The target is the toxin Doc from Novipirellula.

Target sequence: MIDGILLLAVDDILESHAFQIRAYGGDDGLRDAGLLESAIAQPQASFGGDFLHVFPFEMAAAYLFHLVMNHPFVDGNKRVGLEAALIFLEINEVAIEATDEELVQLVLDTTSSKVTKQDIANFFESHHVSTD

Starting binder sequence: MRTREERRRIKVMYFISRRMYFSARRELRRLLFDGSDLETIEEQARAYLEAAALMRFWRELLEEER

Every complex here is a computed model, and every binding outcome is a prediction drawn from those models rather than a measurement.

We begin with K11Y and R19N in the binder's first helix. Lys11 contacts the target's Ile91 and forms a salt bridge with Glu93, while Arg19 lies against target Glu83, Leu86 and Ile87 and pairs with Glu90. The binder bearing both substitutions is predicted to engage the target far less tightly than the starting design, which remains the current lead. Tyr11 rests on Leu6 and Ile91, and Asn19 only hydrogen-bonds to Glu83. Binder Arg18 picks up Glu90, but removing positive charges beside acidic residues is probably costly.

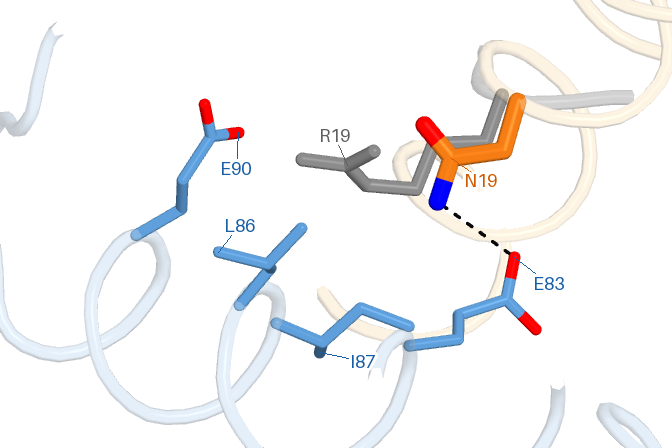
R19N with target Glu83, Leu86, Ile87 and Glu90; close-ups show the old side chain in gray, the new in orange and target residues in blue. Here and below, any dashes link polar atoms that lie close in one sampled model; only those that persist from model to model count as bonds in the text.

The next step combines F15M and E50Q. Phe15 sits against target Glu90 and Ile91, and Glu50, in the second helix, pairs with target Arg22. The thing to know about this pair is that it weakens the predicted interaction. Met15 trades Ile91 for Ile87, which binder Ile16 stops touching, and Gln50 makes no lasting contact. Either the repacking or the lost charge pair could be responsible.

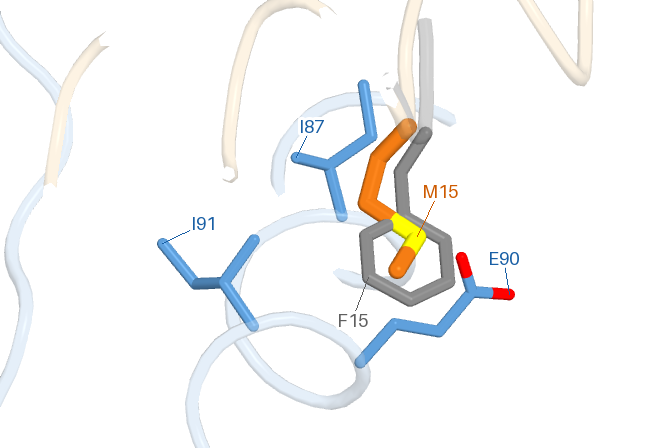
F15M with target Ile87, Glu90 and Ile91.

Now take V12F with R19K. Val12 nestles against target Asp12 and Ile91, and Arg19 spans the patch from Glu83 to Glu90. As I see it, this is a large loss for predicted binding. No reliable bound arrangement emerges, so there are no contacts to read. A phenyl ring may be too bulky for valine's place, and lysine may not reproduce arginine's reach.

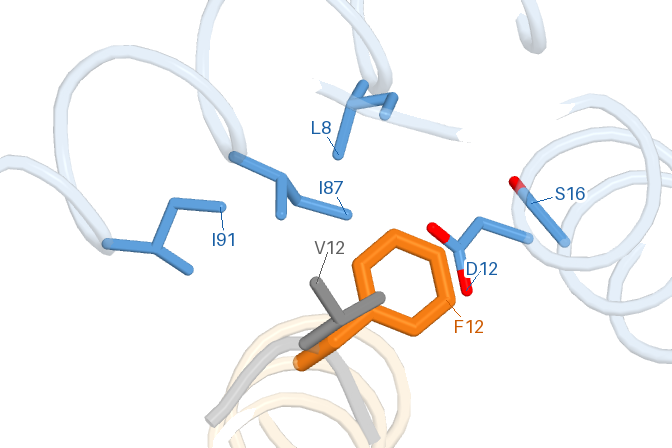
V12F with target Leu8, Asp12, Ser16, Ile87 and Ile91.

V12L and R19E alter the same positions, the valine against target Ile91 and the arginine paired with Glu90. This binder is expected to hold the target far less tightly than the current lead. Again the model cannot place it with confidence. A glutamate facing target Glu83 and Glu90 would plausibly be repelled, though the larger leucine may contribute.

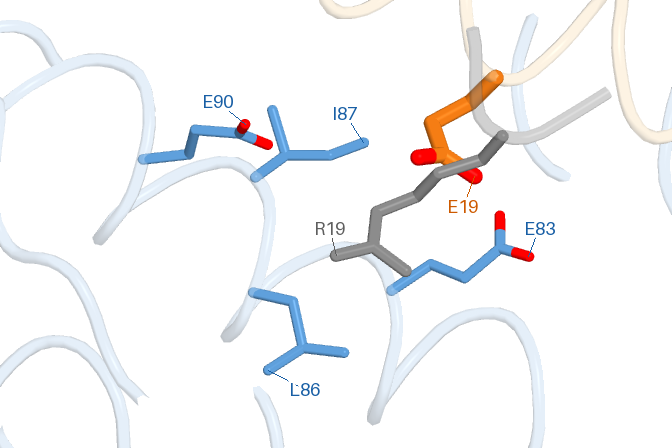
R19E with target Glu83, Leu86, Ile87 and Glu90.

Next come R9E and F15M. Arg9 forms a salt bridge with target Asp12, and Phe15 covers Glu90 and Ile91. Together the substitutions greatly weaken the modeled interaction, and the binder's position becomes uncertain. Met15 allowed a defined complex earlier, so suspicion falls on placing a negative charge beside Asp12.

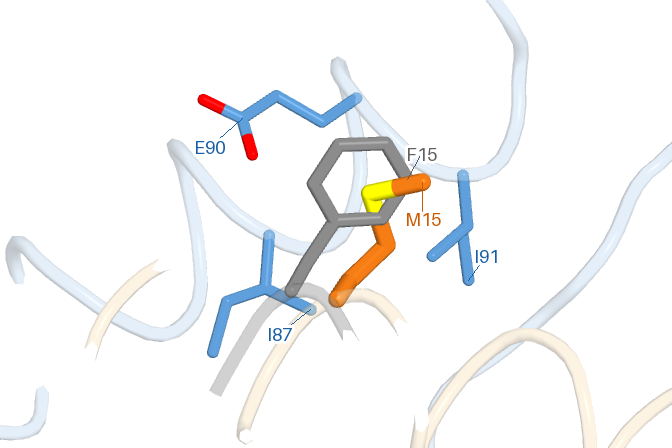
F15M with target Ile87, Glu90 and Ile91.

F15Y and I16Y change neighboring residues: Phe15, against target Glu90 and Ile91, and Ile16, against Ser16 and Ile87. I read the prediction as a heavy loss for binding. Tyr15 keeps the old contacts, while Tyr16 leaves Ile87, touches target Ser16, Phe19 and Glu83, and hydrogen-bonds to the Ser16 backbone. A rigid, polar-tipped ring may fit poorly here despite its new contacts.

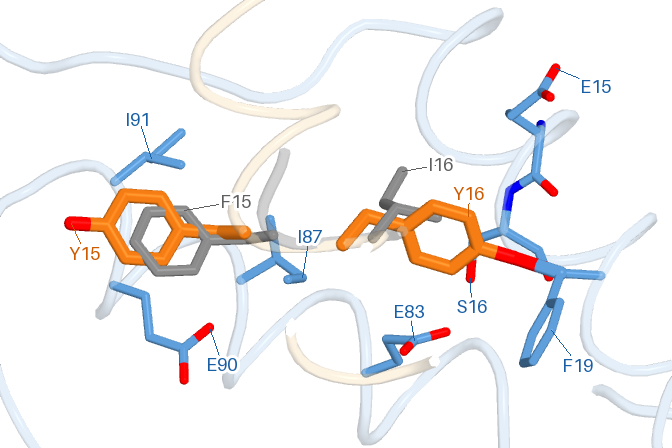
I16Y and F15Y with target Glu15, Ser16, Phe19, Glu83, Ile87, Glu90 and Ile91.

F15I and E50H replace the ring on target Glu90 and Ile91 and the acid paired with Arg22. The resulting binder is predicted to engage the target about as tightly as the current lead, which stays in place. Ile15 keeps both contacts and adds Ile87, His50 has no stable partner, and binder Arg18 takes over Glu90 from Arg19. Apparently neither the ring nor the Arg22 salt bridge is essential, although a gain and a loss could be canceling.

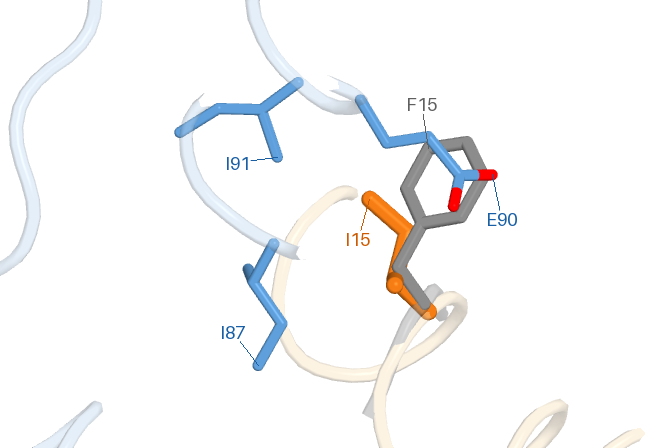
F15I with target Ile87, Glu90 and Ile91.

Consider R8L with R19I. Arg8 lies on target Leu6, hydrogen-bonds to the Leu7 backbone and pairs with Asp12, while Arg19 pairs with Glu90. The point to take is that the computed interaction weakens sharply. No trustworthy complex results, probably because hydrocarbon side chains cannot replace the arginines' polar bonds.

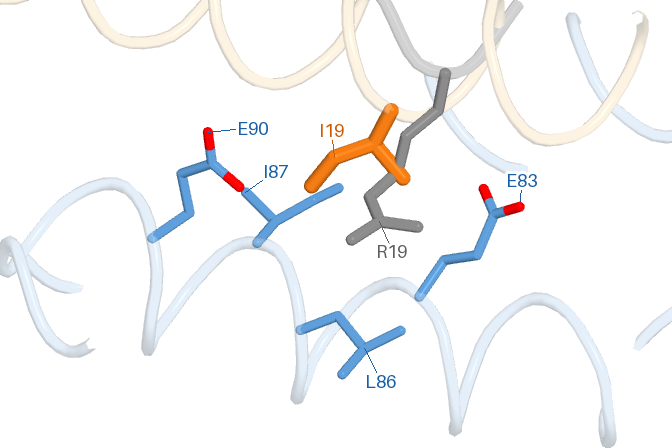
R19I with target Glu83, Leu86, Ile87 and Glu90.

R9K changes the arginine paired with target Asp12, and A52G changes a second-helix alanine with no regular target contact. To my eye, this is close to a non-event for predicted binding, and neither substitution is kept. Lys9 pairs with both Asp11 and Asp12, and Gly52 stays clear of the target. Either positive side chain seems to serve at position 9.

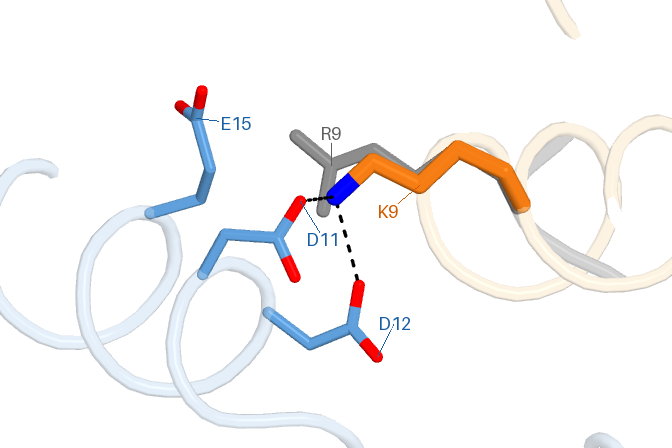
R9K with target Asp11, Asp12 and Glu15.

The following step pairs R8K with F15W. Arg8 holds target Leu6, Leu7 and Asp12, and Phe15 touches Glu90 and Ile91. This variant is modeled as binding far less tightly than the current lead. Lys8 preserves the arginine's contacts, while Trp15 moves from Ile91 to Ile87. The bulky indole may be at fault, but the contacts hardly explain so large a drop.

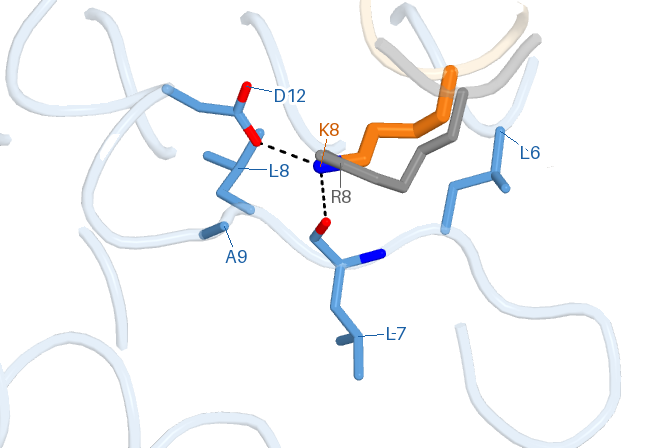
R8K with target Leu6, Leu7, Leu8, Ala9 and Asp12.

R9K returns alongside D37P. Arg9 pairs with target Asp12, whereas Asp37 sits in a binder loop without a steady partner on the target. These substitutions leave the predicted interaction essentially alone and are not carried forward. Lys9 again reaches Asp11 and Asp12, and Pro37 makes no consistent contact, supporting the idea that charge is what counts at position 9.

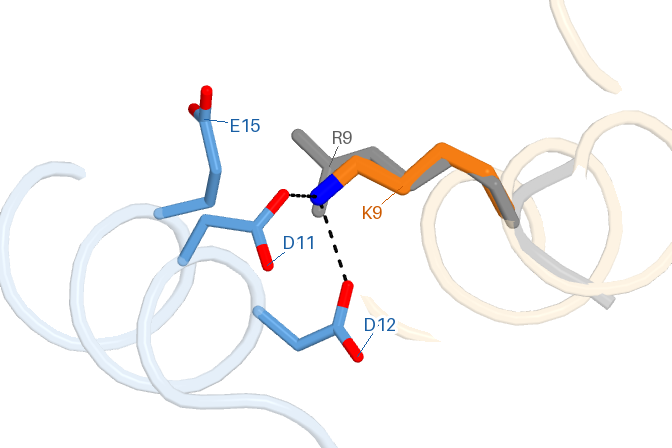
R9K with target Asp11, Asp12 and Glu15.

V12A and F15R affect residues that both touch target Ile91, with Val12 also meeting Asp12 and Phe15 meeting Glu90. I count this as a major loss for expected binding. The model finds no dependable placement. Shrinking one side chain and charging the other likely strips away the nonpolar cover over Ile91.

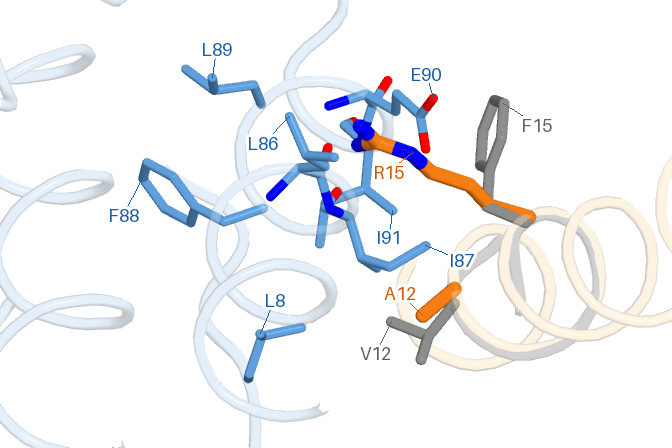
V12A and F15R laid onto the earlier design's pose, with target Leu8, Leu86, Ile87, Glu90 and Ile91.

We turn to R9Q and K11R. Arg9 pairs with target Asp12, and Lys11 touches Ile91, hydrogen-bonds to its backbone and pairs with Glu93. The binder carrying them is predicted to grip less tightly than the current lead. Neutral Gln9 finds no partner, and Arg11 keeps Ile91 but misses Glu93. The lost salt bridges are a reasonable explanation.

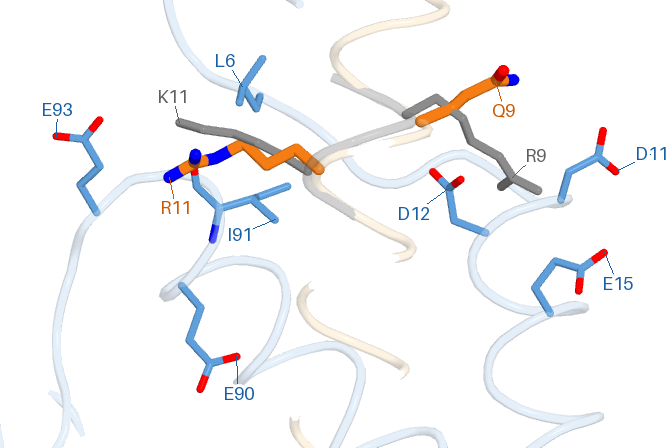
K11R and R9Q with target Leu6, Asp11, Asp12, Glu15, Glu90, Ile91 and Glu93.

Now K11R comes with E50K, replacing the lysine on target Ile91 and Glu93 and the glutamate paired with Arg22. What matters is that the modeled interaction hardly changes, so the current lead stands. Arg11 this time keeps all of lysine's contacts, and Lys50 makes no lasting ones. This suggests that the Arg22 salt bridge is dispensable and that Gln9 was the larger problem in the previous step.

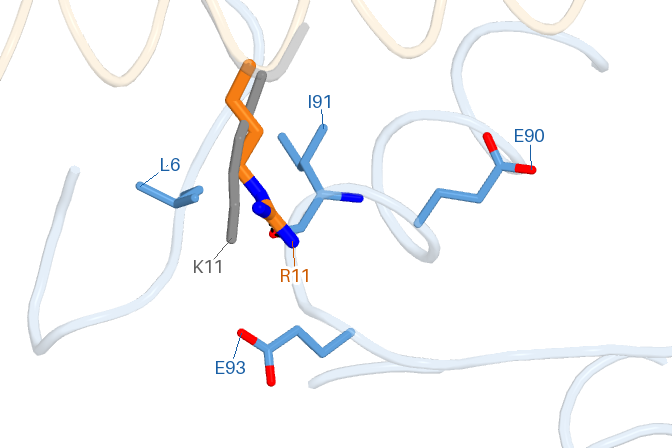
K11R with target Leu6, Glu90, Ile91 and Glu93.

F15M and E50Y again replace the contacts with target Glu90 and Ile91 and with Arg22. In my reading, this is a loss for predicted binding. Met15 touches Ile87, Glu90 and Ile91, binder Ile16 once more loses Ile87, and Tyr50 has no regular partner. Since other changes at position 50 were tolerated, methionine is the likelier cause, perhaps by displacing its neighbor.

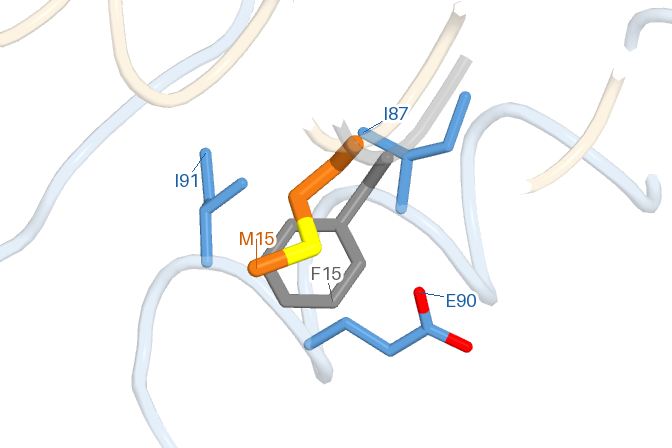
F15M with target Ile87, Glu90 and Ile91.

Next, F15I is joined by I16M. Phe15 rests on target Glu90 and Ile91, and Ile16 on Ser16 and Ile87. The binder bearing these is predicted to engage the target more tightly, and it becomes the current lead. Ile15 adds Ile87, while Met16 keeps the old contacts and extends to target Glu15 and Phe19. Binder Met13 also reaches Phe19, and Arg18 takes Glu90 from Arg19. Flexible methionine may fill space that tyrosine suited poorly, though neither substitution is tested alone.

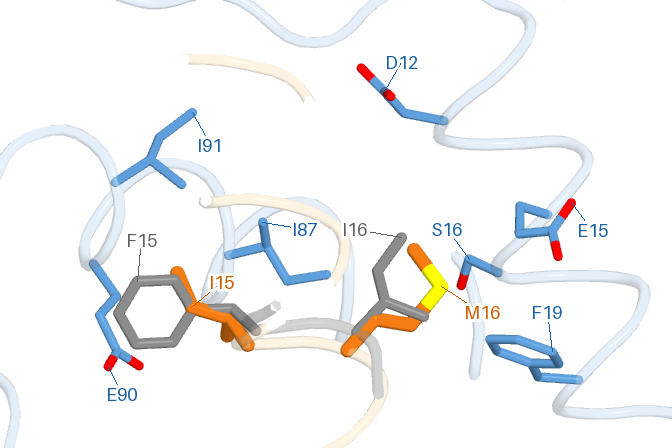
I16M and F15I with target Asp12, Glu15, Ser16, Phe19, Ile87, Glu90 and Ile91.

On this new background come R8I and M13H. Arg8 holds target Leu6, the Leu7 backbone and Asp12, and Met13 lies against Glu15 and Phe19. The thing to know here is that the predicted interaction becomes much weaker, so both are dropped. Ile8 retains only Leu6, and His13 exchanges its packing for a hydrogen bond to Glu15. Binder Arg19 regains Glu90, but that apparently cannot offset the losses at positions 8 and 13.

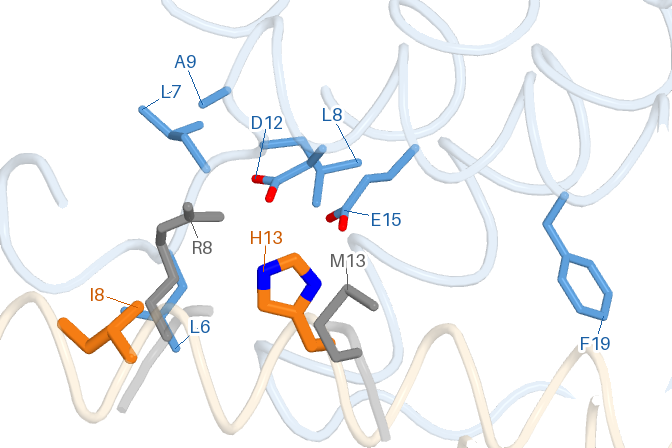
R8I and M13H with target Leu6, Leu7, Leu8, Ala9, Asp12, Glu15 and Phe19.

E43H and Q44M change second-helix residues that make no persistent contact with the target. The way I see it, they are a gain for predicted binding, and both enter the current lead. His43 hydrogen-bonds to the backbone of target Arg22, and Met44 settles against Tyr24. In the first helix, Lys11, Val12 and Met16 gain target Leu6, Leu8 and Asp12 respectively, while Met13 and Met16 release Phe19 and Val12 releases Ile87. The benefit probably comes from giving the second helix a firmer foothold.

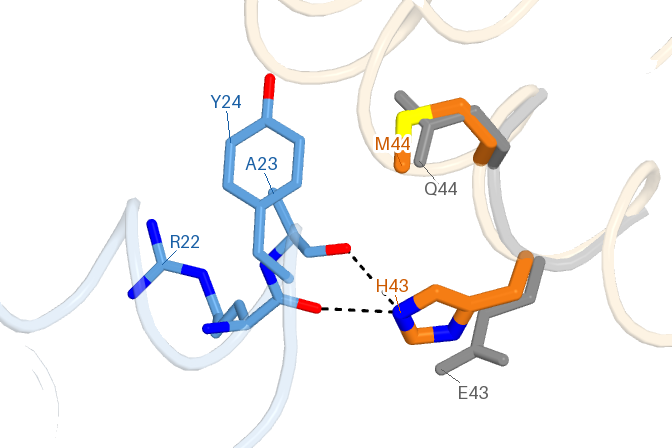
E43H and Q44M with target Arg22, Ala23 and Tyr24, the old binder laid onto the new pose.

The best design overall carries F15I, I16M, E43H and Q44M. It is predicted to bind far better than the start, with a confidently modeled interface.

Final binder sequence: MRTREERRRIKVMYIMSRRMYFSARRELRRLLFDGSDLETIEHMARAYLEAAALMRFWRELLEEER

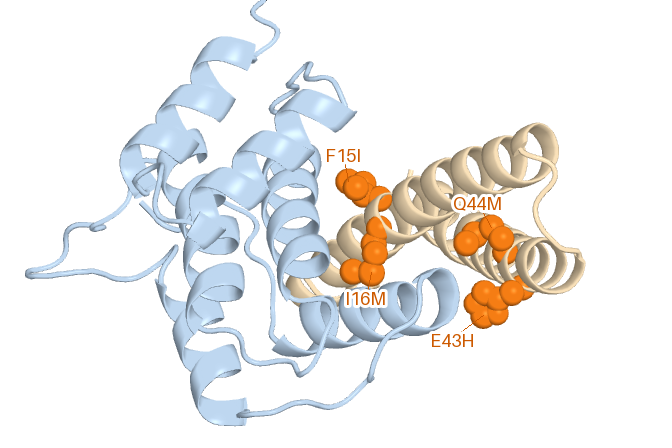
The whole final complex, with the target pale blue, the binder pale orange and the side chains that differ from the start as orange spheres.

The predictions favor a first helix with a nonpolar center flanked by positive charges. Binder Val12, Ile15 and Met16 cover the target's Ile87 and Ile91, so the preferred pattern is valine at 12, a branched aliphatic residue at 15 and a flexible hydrophobic one at 16. Around them, binder Arg8 and Arg9 pair with target Asp12, Lys11 with Glu93, Arg18 with Glu90 and Arg19 with Glu83. Lysine or arginine appears acceptable at 9 and 11, whereas every variant replacing Arg8 or Arg19 fares much worse.

The models also favor a second helix that meets the target, with a hydrogen-bonding residue at 43 for the Arg22 backbone and a hydrophobic one at 44 for Tyr24. Binder Met20, Glu50 and Ala51 cover target Phe19, though the charge at 50 seems optional.

Because substitutions always come in pairs, individual blame remains an inference. With that caution, the predictions argue against acidic or neutral residues at binder positions 8, 9 and 19, resizing Val12, methionine or arginine at 15, and tyrosine or tryptophan in the nonpolar center.